Scientist: An asparagine sits in an acidic loop of our target, a HIT family hydrolase from Bacillaceae, facing an 83-residue minibinder.

The target sequence is: MYQENCPYCNVNADEEQEIVLENETCYFIQKESEQQVLQGSGLIIPKLHKRDVFELSEQEWKDSRDLLLGAKKILDQKFAPDGYSVGWNTGRAGGQSIFHAHLHVIPRFKDEPLTGKGIRYWIKQKENKRK

The starting binder is: QRLPELRLSPRQERLAYAAFGGLNYQTRYANYAKVYRKKHGRPAKRTLRAFLEIALEHMRDRGLEDFMPDRYARIRRALAALR

A model of the two together, with the target as the first chain:
């Protein structure tokens, strides 16, 4: 499956995107502009256009897990992070803005001002209670 | 905008697939050529030799030769097979 205007169907069309690792069904990519604040951060994406994580084939799911471990090894060697934030967003309400499945892989560091603040930090605030 | 293409003979295609384990070499070439152009300020040549050379450079720059030693060795062998 392929969508002409999807930035993850044609990774090379974006000058800022680089394929760092790849296996049979997935890429690990990084984008230059993301490195300014989130050093080492990247995405694991299926090569085929799948809307979100729930559309991944069993092979794509297995390949994304394998590539995550590979990405961790490289990022550990290069940046020695103190931890990781790893996650999928699905649907606009879940924070997905590009509807080609992508797994965020974000190295985290003790010297970040927001160190220790994970995925749940902002969404569990009392202000986020449903009306 | 058109991405750089690599035109290979059938024999050259077999060498490229052997080096990369049967993965799509056109996407790999486009990626390496983009990274090369940014690093060196000039386009990569559109030959199999250049492709293999810039692939090795990319692997060294990203520390991948220790992570994927079989892949690195395959690319080196494919490059050595060219005269």
């Amino acid at each position: 499956m392929y969508q002409e205007n999807c930035p993850y169907c044609n990774v090379n069309a974006d000058e800022e995107q680089e394929i760092v690792l790849e296996n049979e069904t997935c890429y690990f990519i990084q984008k230059e502009s993301e490195q300014q604040v989130l050093q080492g951060s990247g995405l694991i994406i299926p090569k085929l256009h799948k809307r979100d994580v729930f559309e991944l084939s069993e092979q794509e799911w297995k390949d994304s897990r394998d590539l995550l471990l590979g990405a961790k090894k490289i990022l550990d060697q290069k940046f020695a992070p103190d931890g990781y934030s790893v996650g999928w967003n699905t649907g606009r309400a879940g924070g997905q803005s590009i509807f080609h499945a992508h797994l965020h892989v974000i190295p985290r560091f003790k010297d970040e001002p927001l160190t220790g603040k994970g995925i749940r930090y902002w969404i569990k605030q009392k202000e986020n209670k449903r009306k | 905008q058109r991405l750089p293409e690599l035109r290979l003979s059938p024999r050259q295609e077999r060498l490229a697939y052997a080096a990369f384990g049967g993965l799509n070499y056109q996407t790999r070439y486009a990626n390496y050529a983009k990274v090369y152009r940014k690093k060196h300020g000039r386009p990569a040549k559109r030959t199999l030799r250049a492709f293999l050379e810039i692939a090795l450079e990319h692997m060294r720059d990203r520390g991948l030769e220790d992570f994927m030693p079989d892949r690195y060795a395959r690319i080196r062998r494919a490059l050595a097979a060219l005269r």

Colleague: Every structure and binding outcome here is predicted, not measured. Each step mutates the best binder so far, which we call the reference.

Scientist: Is T27R expected to keep, gain or lose binding?

Colleague: Likely to lose a great deal. The binder's Thr27, in helix 2, hydrogen-bonds through its backbone to that asparagine, the target's Asn12. With arginine, no reliable complex emerges, perhaps because the long side chain fits poorly.

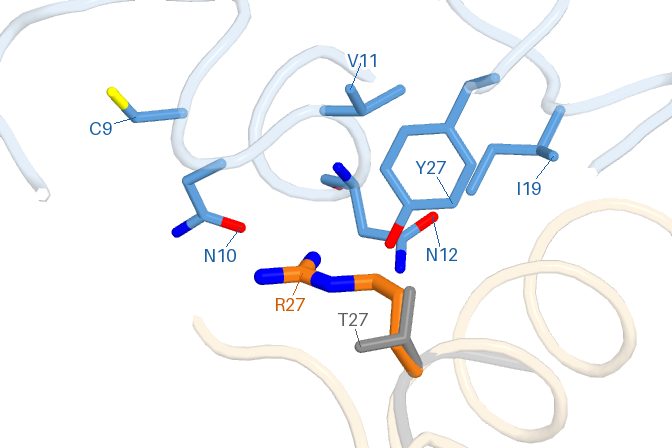
T27R near the target's Asn12, Ile19 and Tyr27, with the old side chain gray, the new one orange and target residues blue. In every panel, a dashed line is a polar contact in that particular model; a bond that most other predictions lack is treated as absent in the text.

Scientist: How would a binder carrying L23F and T27R fare?

Colleague: Likely far worse than the reference. Leu23, in a binder loop, rests against the target's Glu22. Putting an aromatic ring there fails to rescue the arginine variant, whose placement remains uncertain.

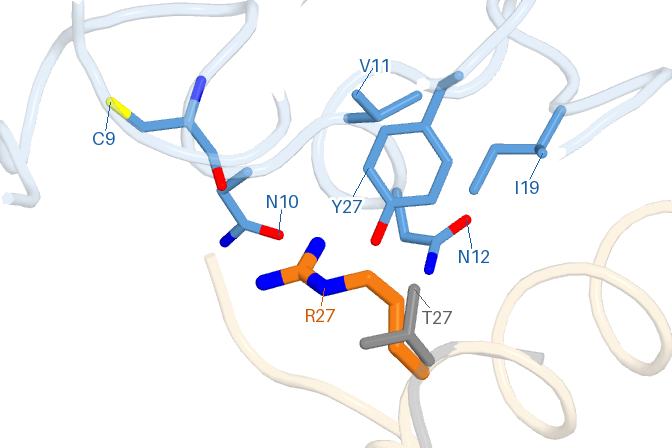
T27R beside the target's Val11, Asn12 and Ile19.

Scientist: What's the outcome of L23K, R62K and L64P?

Colleague: A large predicted reduction. Besides Leu23, the binder gives up Arg62, salt-bridged to the target's Glu18, and Leu64, which touches the target's Ile74. Proline might distort its loop, but without a trustworthy pose no single mutation can be blamed.

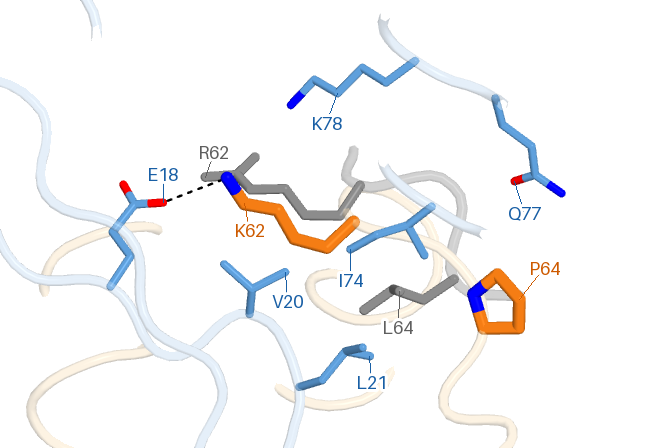
R62K and L64P near the target's Glu18, Val20 and Ile74.

Scientist: Do K34D, R62K and L64H disrupt association?

Colleague: Yes, severely, with no convincing complex predicted. The binder's Lys34 donates hydrogen bonds to the target backbone at Asn12, Asp14 and Gln17. Aspartate cannot, and this acidic loop may repel it, though the other mutations could also contribute.

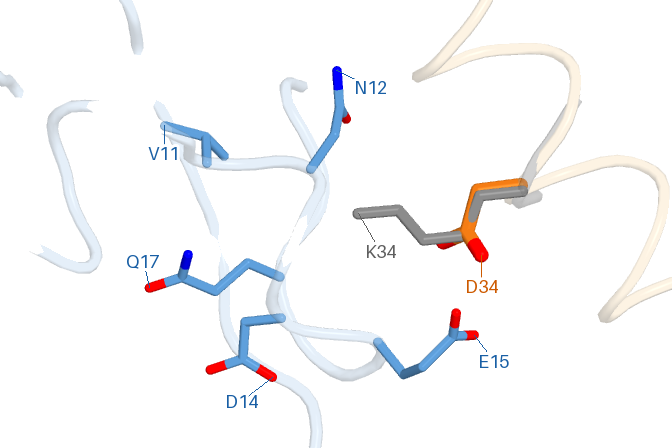
K34D beside the target's Asn12, Asp14, Glu15 and Gln17.

Scientist: Does it bind better with K34R, V35I and F67L?

Colleague: Yes, it is predicted to, and this becomes the reference. The binder's Arg34 bonds to the target backbone at Asn12, Glu15 and Gln17, while Ile35, like valine, lies against the target's Glu18. Binder Phe67 covered the target's Leu21, Gly70, Lys73 and Ile74; leucine meets Ile74 and Gln77. The binder's Arg37 loses its salt bridge to the target's Glu15. These mixed changes don't reveal which mutation helps.

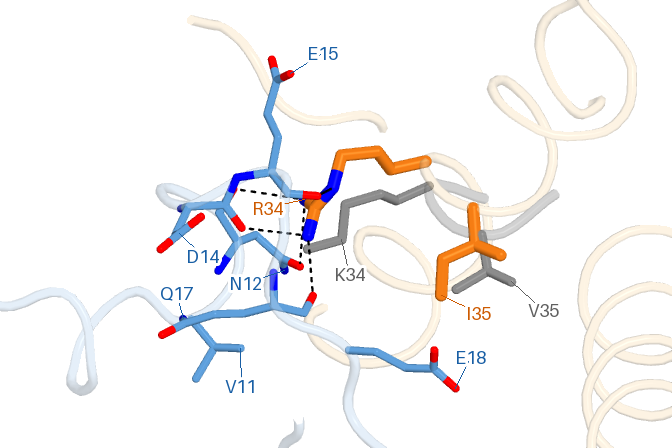
K34R and V35I near the target's Asn12, Glu15, Gln17 and Glu18.

Scientist: Do R34Y, H58N and L64I tend to improve or spoil binding?

Colleague: They are expected to spoil it badly, leaving the docking unresolved. Tyrosine probably cannot reproduce the backbone bonds made by the binder's Arg34. Its His58, bonded to the target's Glu18, and its Leu64 change too, so the cause is uncertain.

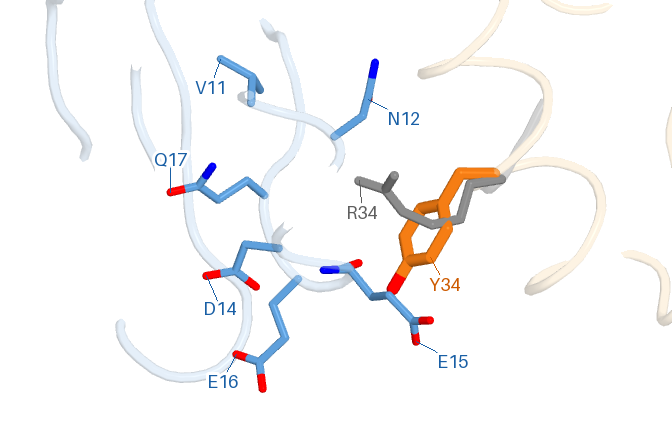
R34Y beside the target's Asn12, Glu15 and Gln17.

Scientist: Should L3Q, N31D and K38I keep, gain or lose binding?

Colleague: Likely a heavy loss, with no dependable pose. The binder's Leu3 touches the target's Asn12, and its Lys38 only grazes the target's Glu15 and Glu32. Its Asn31 is more engaged, bonding to the target's Asn12 and the backbone of Gln17 and Ile19, which makes N31D a plausible suspect.

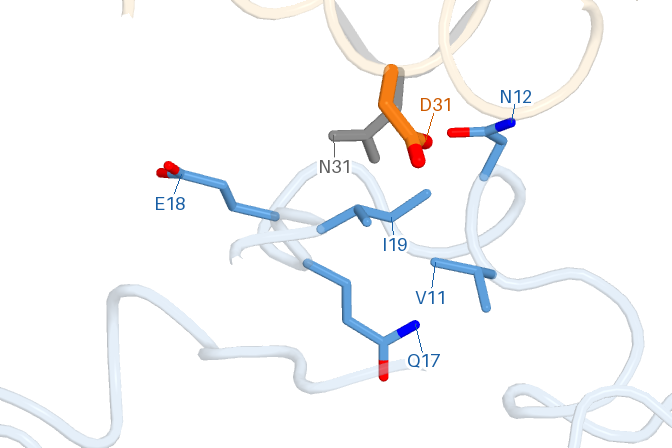
N31D near the target's Asn12, Gln17 and Ile19.

Scientist: How would T27R fare on the present reference?

Colleague: Likely far worse again. The binder's Thr27 still has its backbone bond to the target's Asn12, whereas the arginine variant cannot be placed reliably. The mutations carried forward apparently don't help accommodate it.

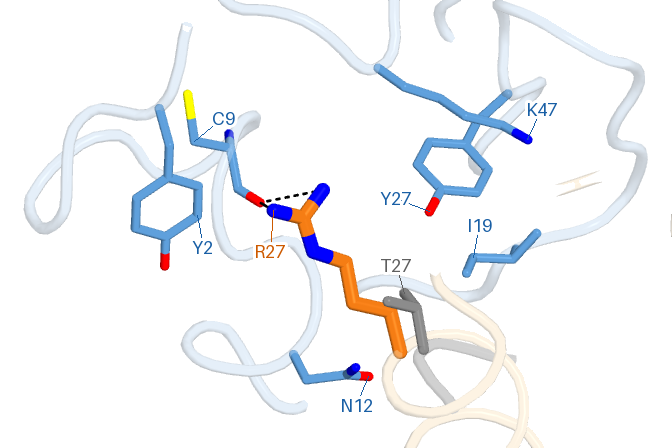
T27R among the target's Asn12, Ile19, Tyr27 and Lys47.

Scientist: What comes of R62W with L64I?

Colleague: A predicted improvement, and both carry forward. In binder helix 3, Trp62 trades the salt bridge to the target's Glu18 for a hydrogen bond and spreads over its Val20, Gln30, Ile74 and Lys78. The binder's Ile64 keeps the target's Ile74 and adds Leu21. A broad ring plausibly suits this largely nonpolar patch, although this step doesn't separate the mutations.

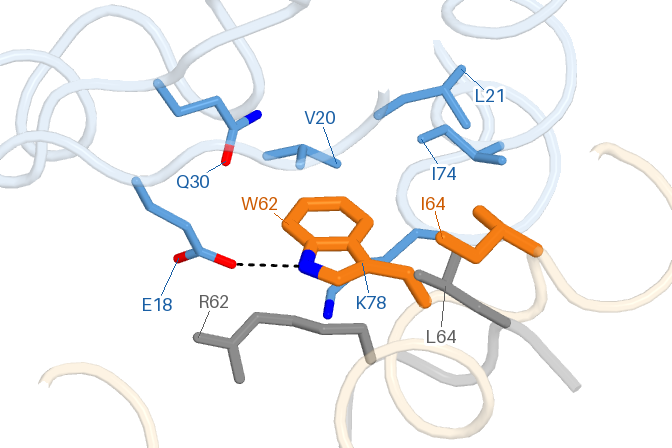
R62W and L64I with the target's Val20, Leu21, Gln30, Ile74 and Lys78.

Scientist: Does R34K disrupt association?

Colleague: No, modelled association improves, giving a new reference. The binder's restored Lys34 bonds to the target backbone at Asn12, Asp14 and Gln17, as arginine does in the outgoing reference. Elsewhere, the backbone of binder Asp61 gains a bond to the target's Lys78. Lysine's compact tip may fit the loop better, though the local contacts hardly differ.

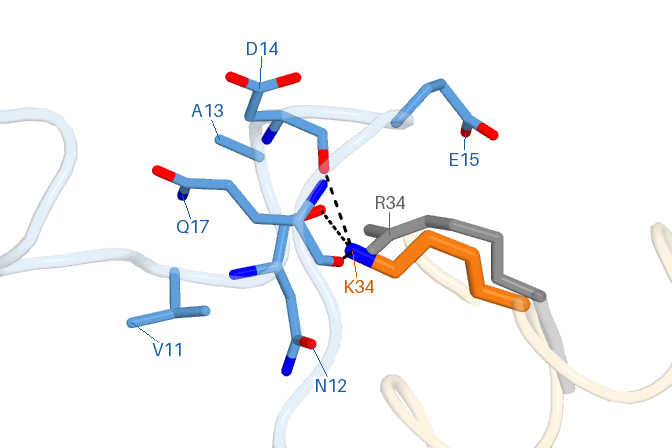
R34K beside the target's Asn12, Asp14, Glu15 and Gln17.

Scientist: Does N31Y tend to improve or spoil binding?

Colleague: It is predicted to spoil it greatly. The binder's Asn31 nestles against the target's Ile19 and bonds to its backbone. Tyrosine yields no credible arrangement, suggesting too little room for a ring beside that strand.

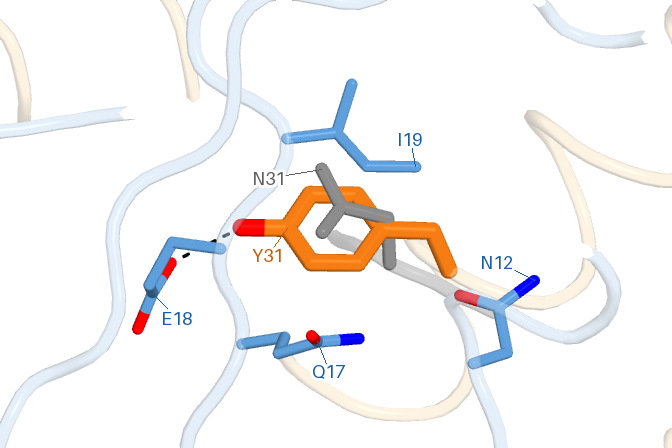
N31Y near the target's Gln17, Glu18 and Ile19.

Scientist: Would R28N keep, gain or lose binding?

Colleague: Likely keep it, and the reference stays. The salt bridge from binder Arg28 to the target's Glu22 becomes a hydrogen bond from asparagine. The binder's Arg71 now pairs with that glutamate, which may compensate.

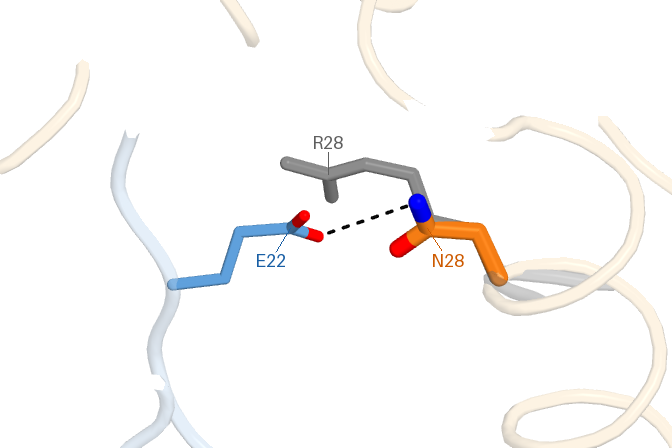
R28N beside the target's Glu22.

Scientist: How would T27R, L67Q and R71S compare with the reference?

Colleague: Likely far worse. The binder's Arg27 now reaches the target's Ile19 and Tyr27 and salt-bridges to its Glu22, but approaches its positive Lys47. Binder Gln67 keeps the target's Lys73 while losing Leu21 and Gly70. Position 71 makes no lasting contact either way. Repulsion and lost nonpolar packing may outweigh the new bonds.

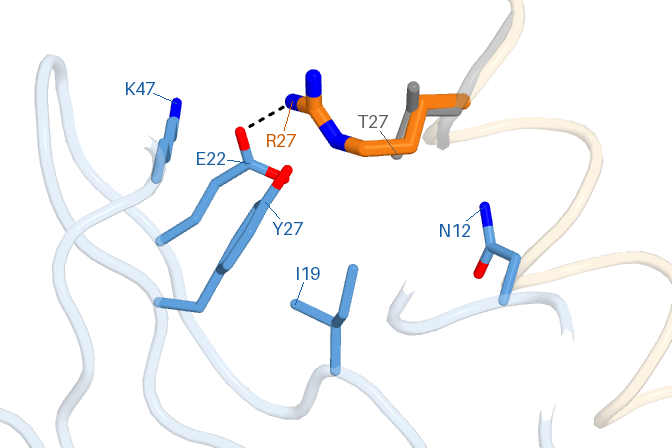
T27R with the target's Ile19, Glu22, Tyr27 and Lys47.

Scientist: What's the binding outcome of L3V?

Colleague: A predicted reduction. The binder's Leu3 just brushes the target's Asn10 and Asn12, and the shorter valine holds no steady contact. Binder Leu23 also leaves the target's Glu22. Other contacts appear, however, so the explanation is incomplete.

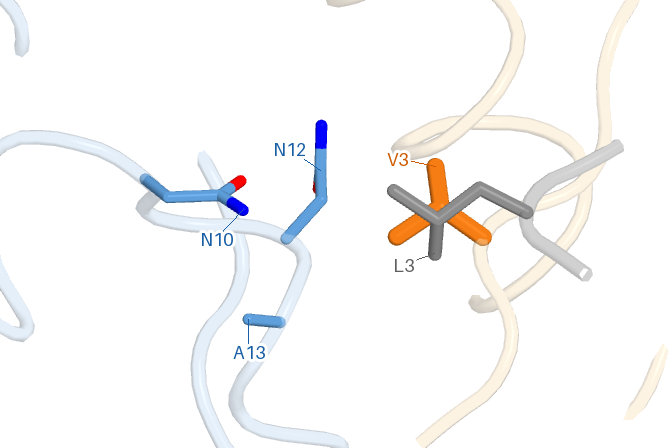
L3V near the target's Asn10, Asn12 and Ala13.

Scientist: Do L3Q, W62L and L67M disrupt association?

Colleague: Yes, strongly, in the prediction. The binder's Leu62 retains the target's Val20 and Ile74 but misses Gln30 and Lys78, and its Met67 loses the target's Leu21. Binder Gln3 does touch the target's Asn12. Thinner coverage of the nonpolar patch is a reasonable explanation, though no mutation is isolated.

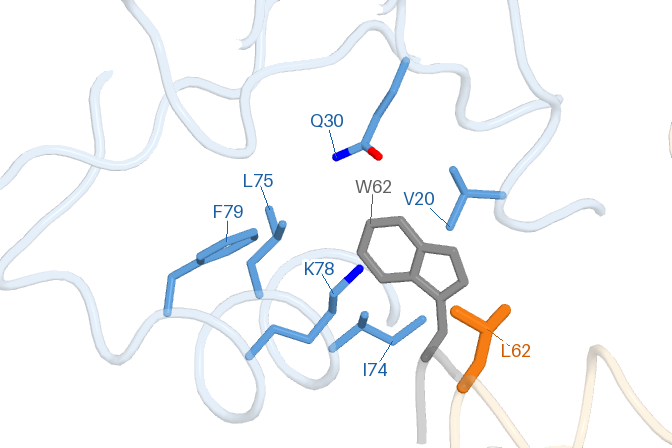
W62L among the target's Val20, Gln30, Ile74 and Lys78.

Scientist: Is binding better with L67S?

Colleague: No, it is predicted to be worse. Leu67, in a binder loop, covers the target's Leu21, Gly70 and Lys73, whereas serine only skims Lys73, Ile74 and Gln77. The binder's Met68 takes over some of that surface, apparently without making up for leucine's nonpolar bulk.

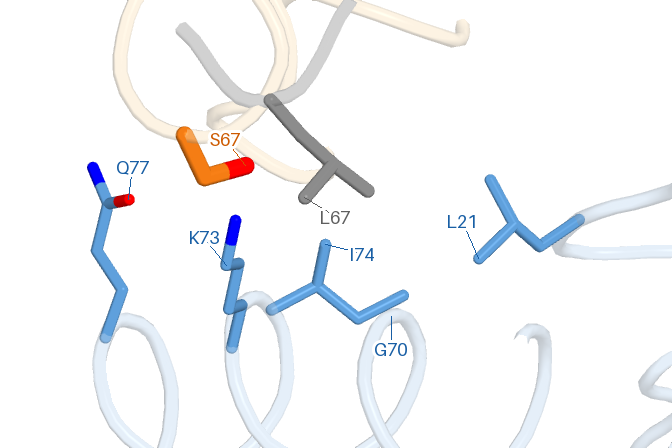
L67S near the target's Leu21, Gly70, Lys73 and Ile74.

Scientist: Does N31D alone tend to improve or spoil binding?

Colleague: It is expected to spoil it badly. The binder's Asp31 still touches the target's Ile19 and bonds to its backbone, so lost contacts don't explain this. The cost may lie in burying a negative charge against an acidic surface, or in removing the amide's hydrogen-bond donor.

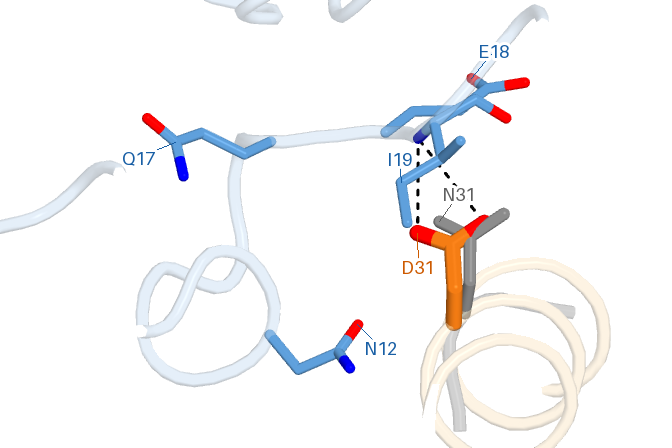
N31D beside the target's Asn12, Glu18 and Ile19.

Scientist: Is L23F alone expected to keep, gain or lose binding?

Colleague: Likely to lose much of it. The binder's Leu23 leans on the target's Glu22, and phenylalanine leaves no well-defined complex. Both are hydrophobic, so the ring's size or shape may be responsible.

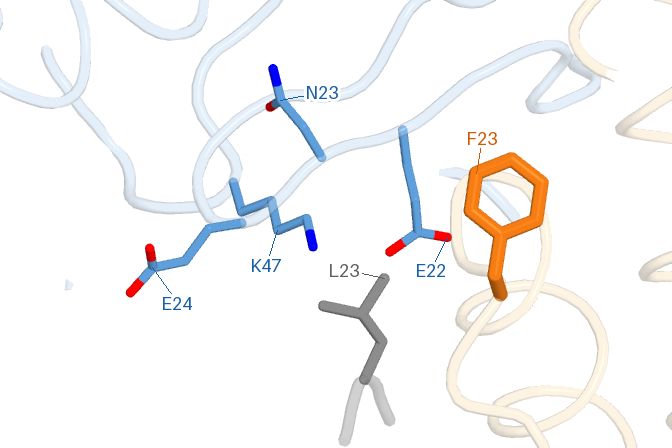
L23F near the target's Glu22, Asn23, Glu24 and Lys47.

Scientist: Were the binder to carry W62R, how would it fare?

Colleague: Likely far worse than the reference. Arginine regains the salt bridge to the target's Glu18 and still meets its Val20 and Gln30, but loses Ile74 and brings positive charge near Lys78. Since binder Ile64 stays, this isolates tryptophan's value and suggests that broad packing matters more here than the salt bridge.

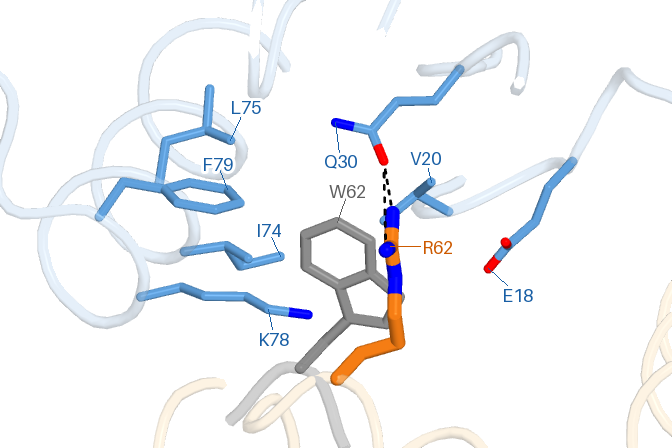
W62R with the target's Glu18, Val20, Gln30, Ile74 and Lys78.

Scientist: Which design is best overall?

Colleague: The reference reached with R34K, which is predicted to bind far better than the start. It carries V35I, R62W, L64I and F67L, with lysine back at position 34.

Its sequence is: QRLPELRLSPRQERLAYAAFGGLNYQTRYANYAKIYRKKHGRPAKRTLRAFLEIALEHMRDWGIEDLMPDRYARIRRALAALR

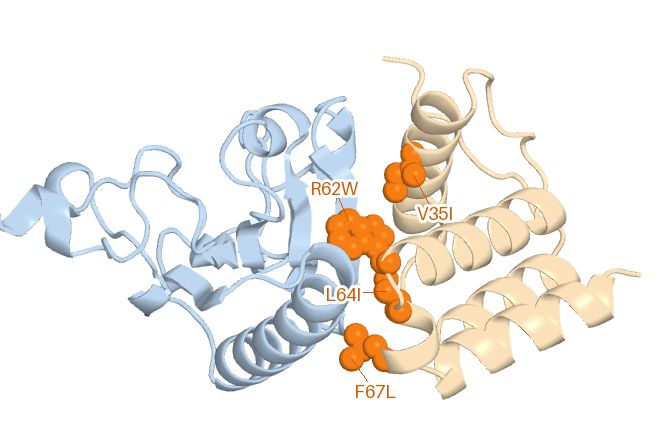
The whole final complex, with the target pale blue, the binder pale orange and side chains that differ from the start as orange spheres.

Scientist: What does this target want from a binder?

Colleague: The predictions favor a polar grip beside a hydrophobic one. On binder helix 2, they favor Lys34 donating bonds to the backbone around the target's acidic loop, neutral Asn31 against the target's Ile19, and compact Thr27 by its Asn12. Binder position 28 accepts arginine or asparagine opposite the target's Glu22.

For the hydrophobic grip, they favor the binder's broad Trp62 over the target's Val20, Gln30, Ile74 and Lys78, and its Leu67 by the target's Leu21. Leucine is also preferred at binder positions 3 and 23, while Ile35 and Ile64 are carried along without being isolated.

They argue against arginine at binder positions 27 or 62, aspartate or tyrosine at 31, phenylalanine at 23, and shrinking the leucines at 3 or 67. Although the site is acidic, an added salt bridge need not improve predicted binding, particularly where the new charge approaches the target's Lys47 or Lys78.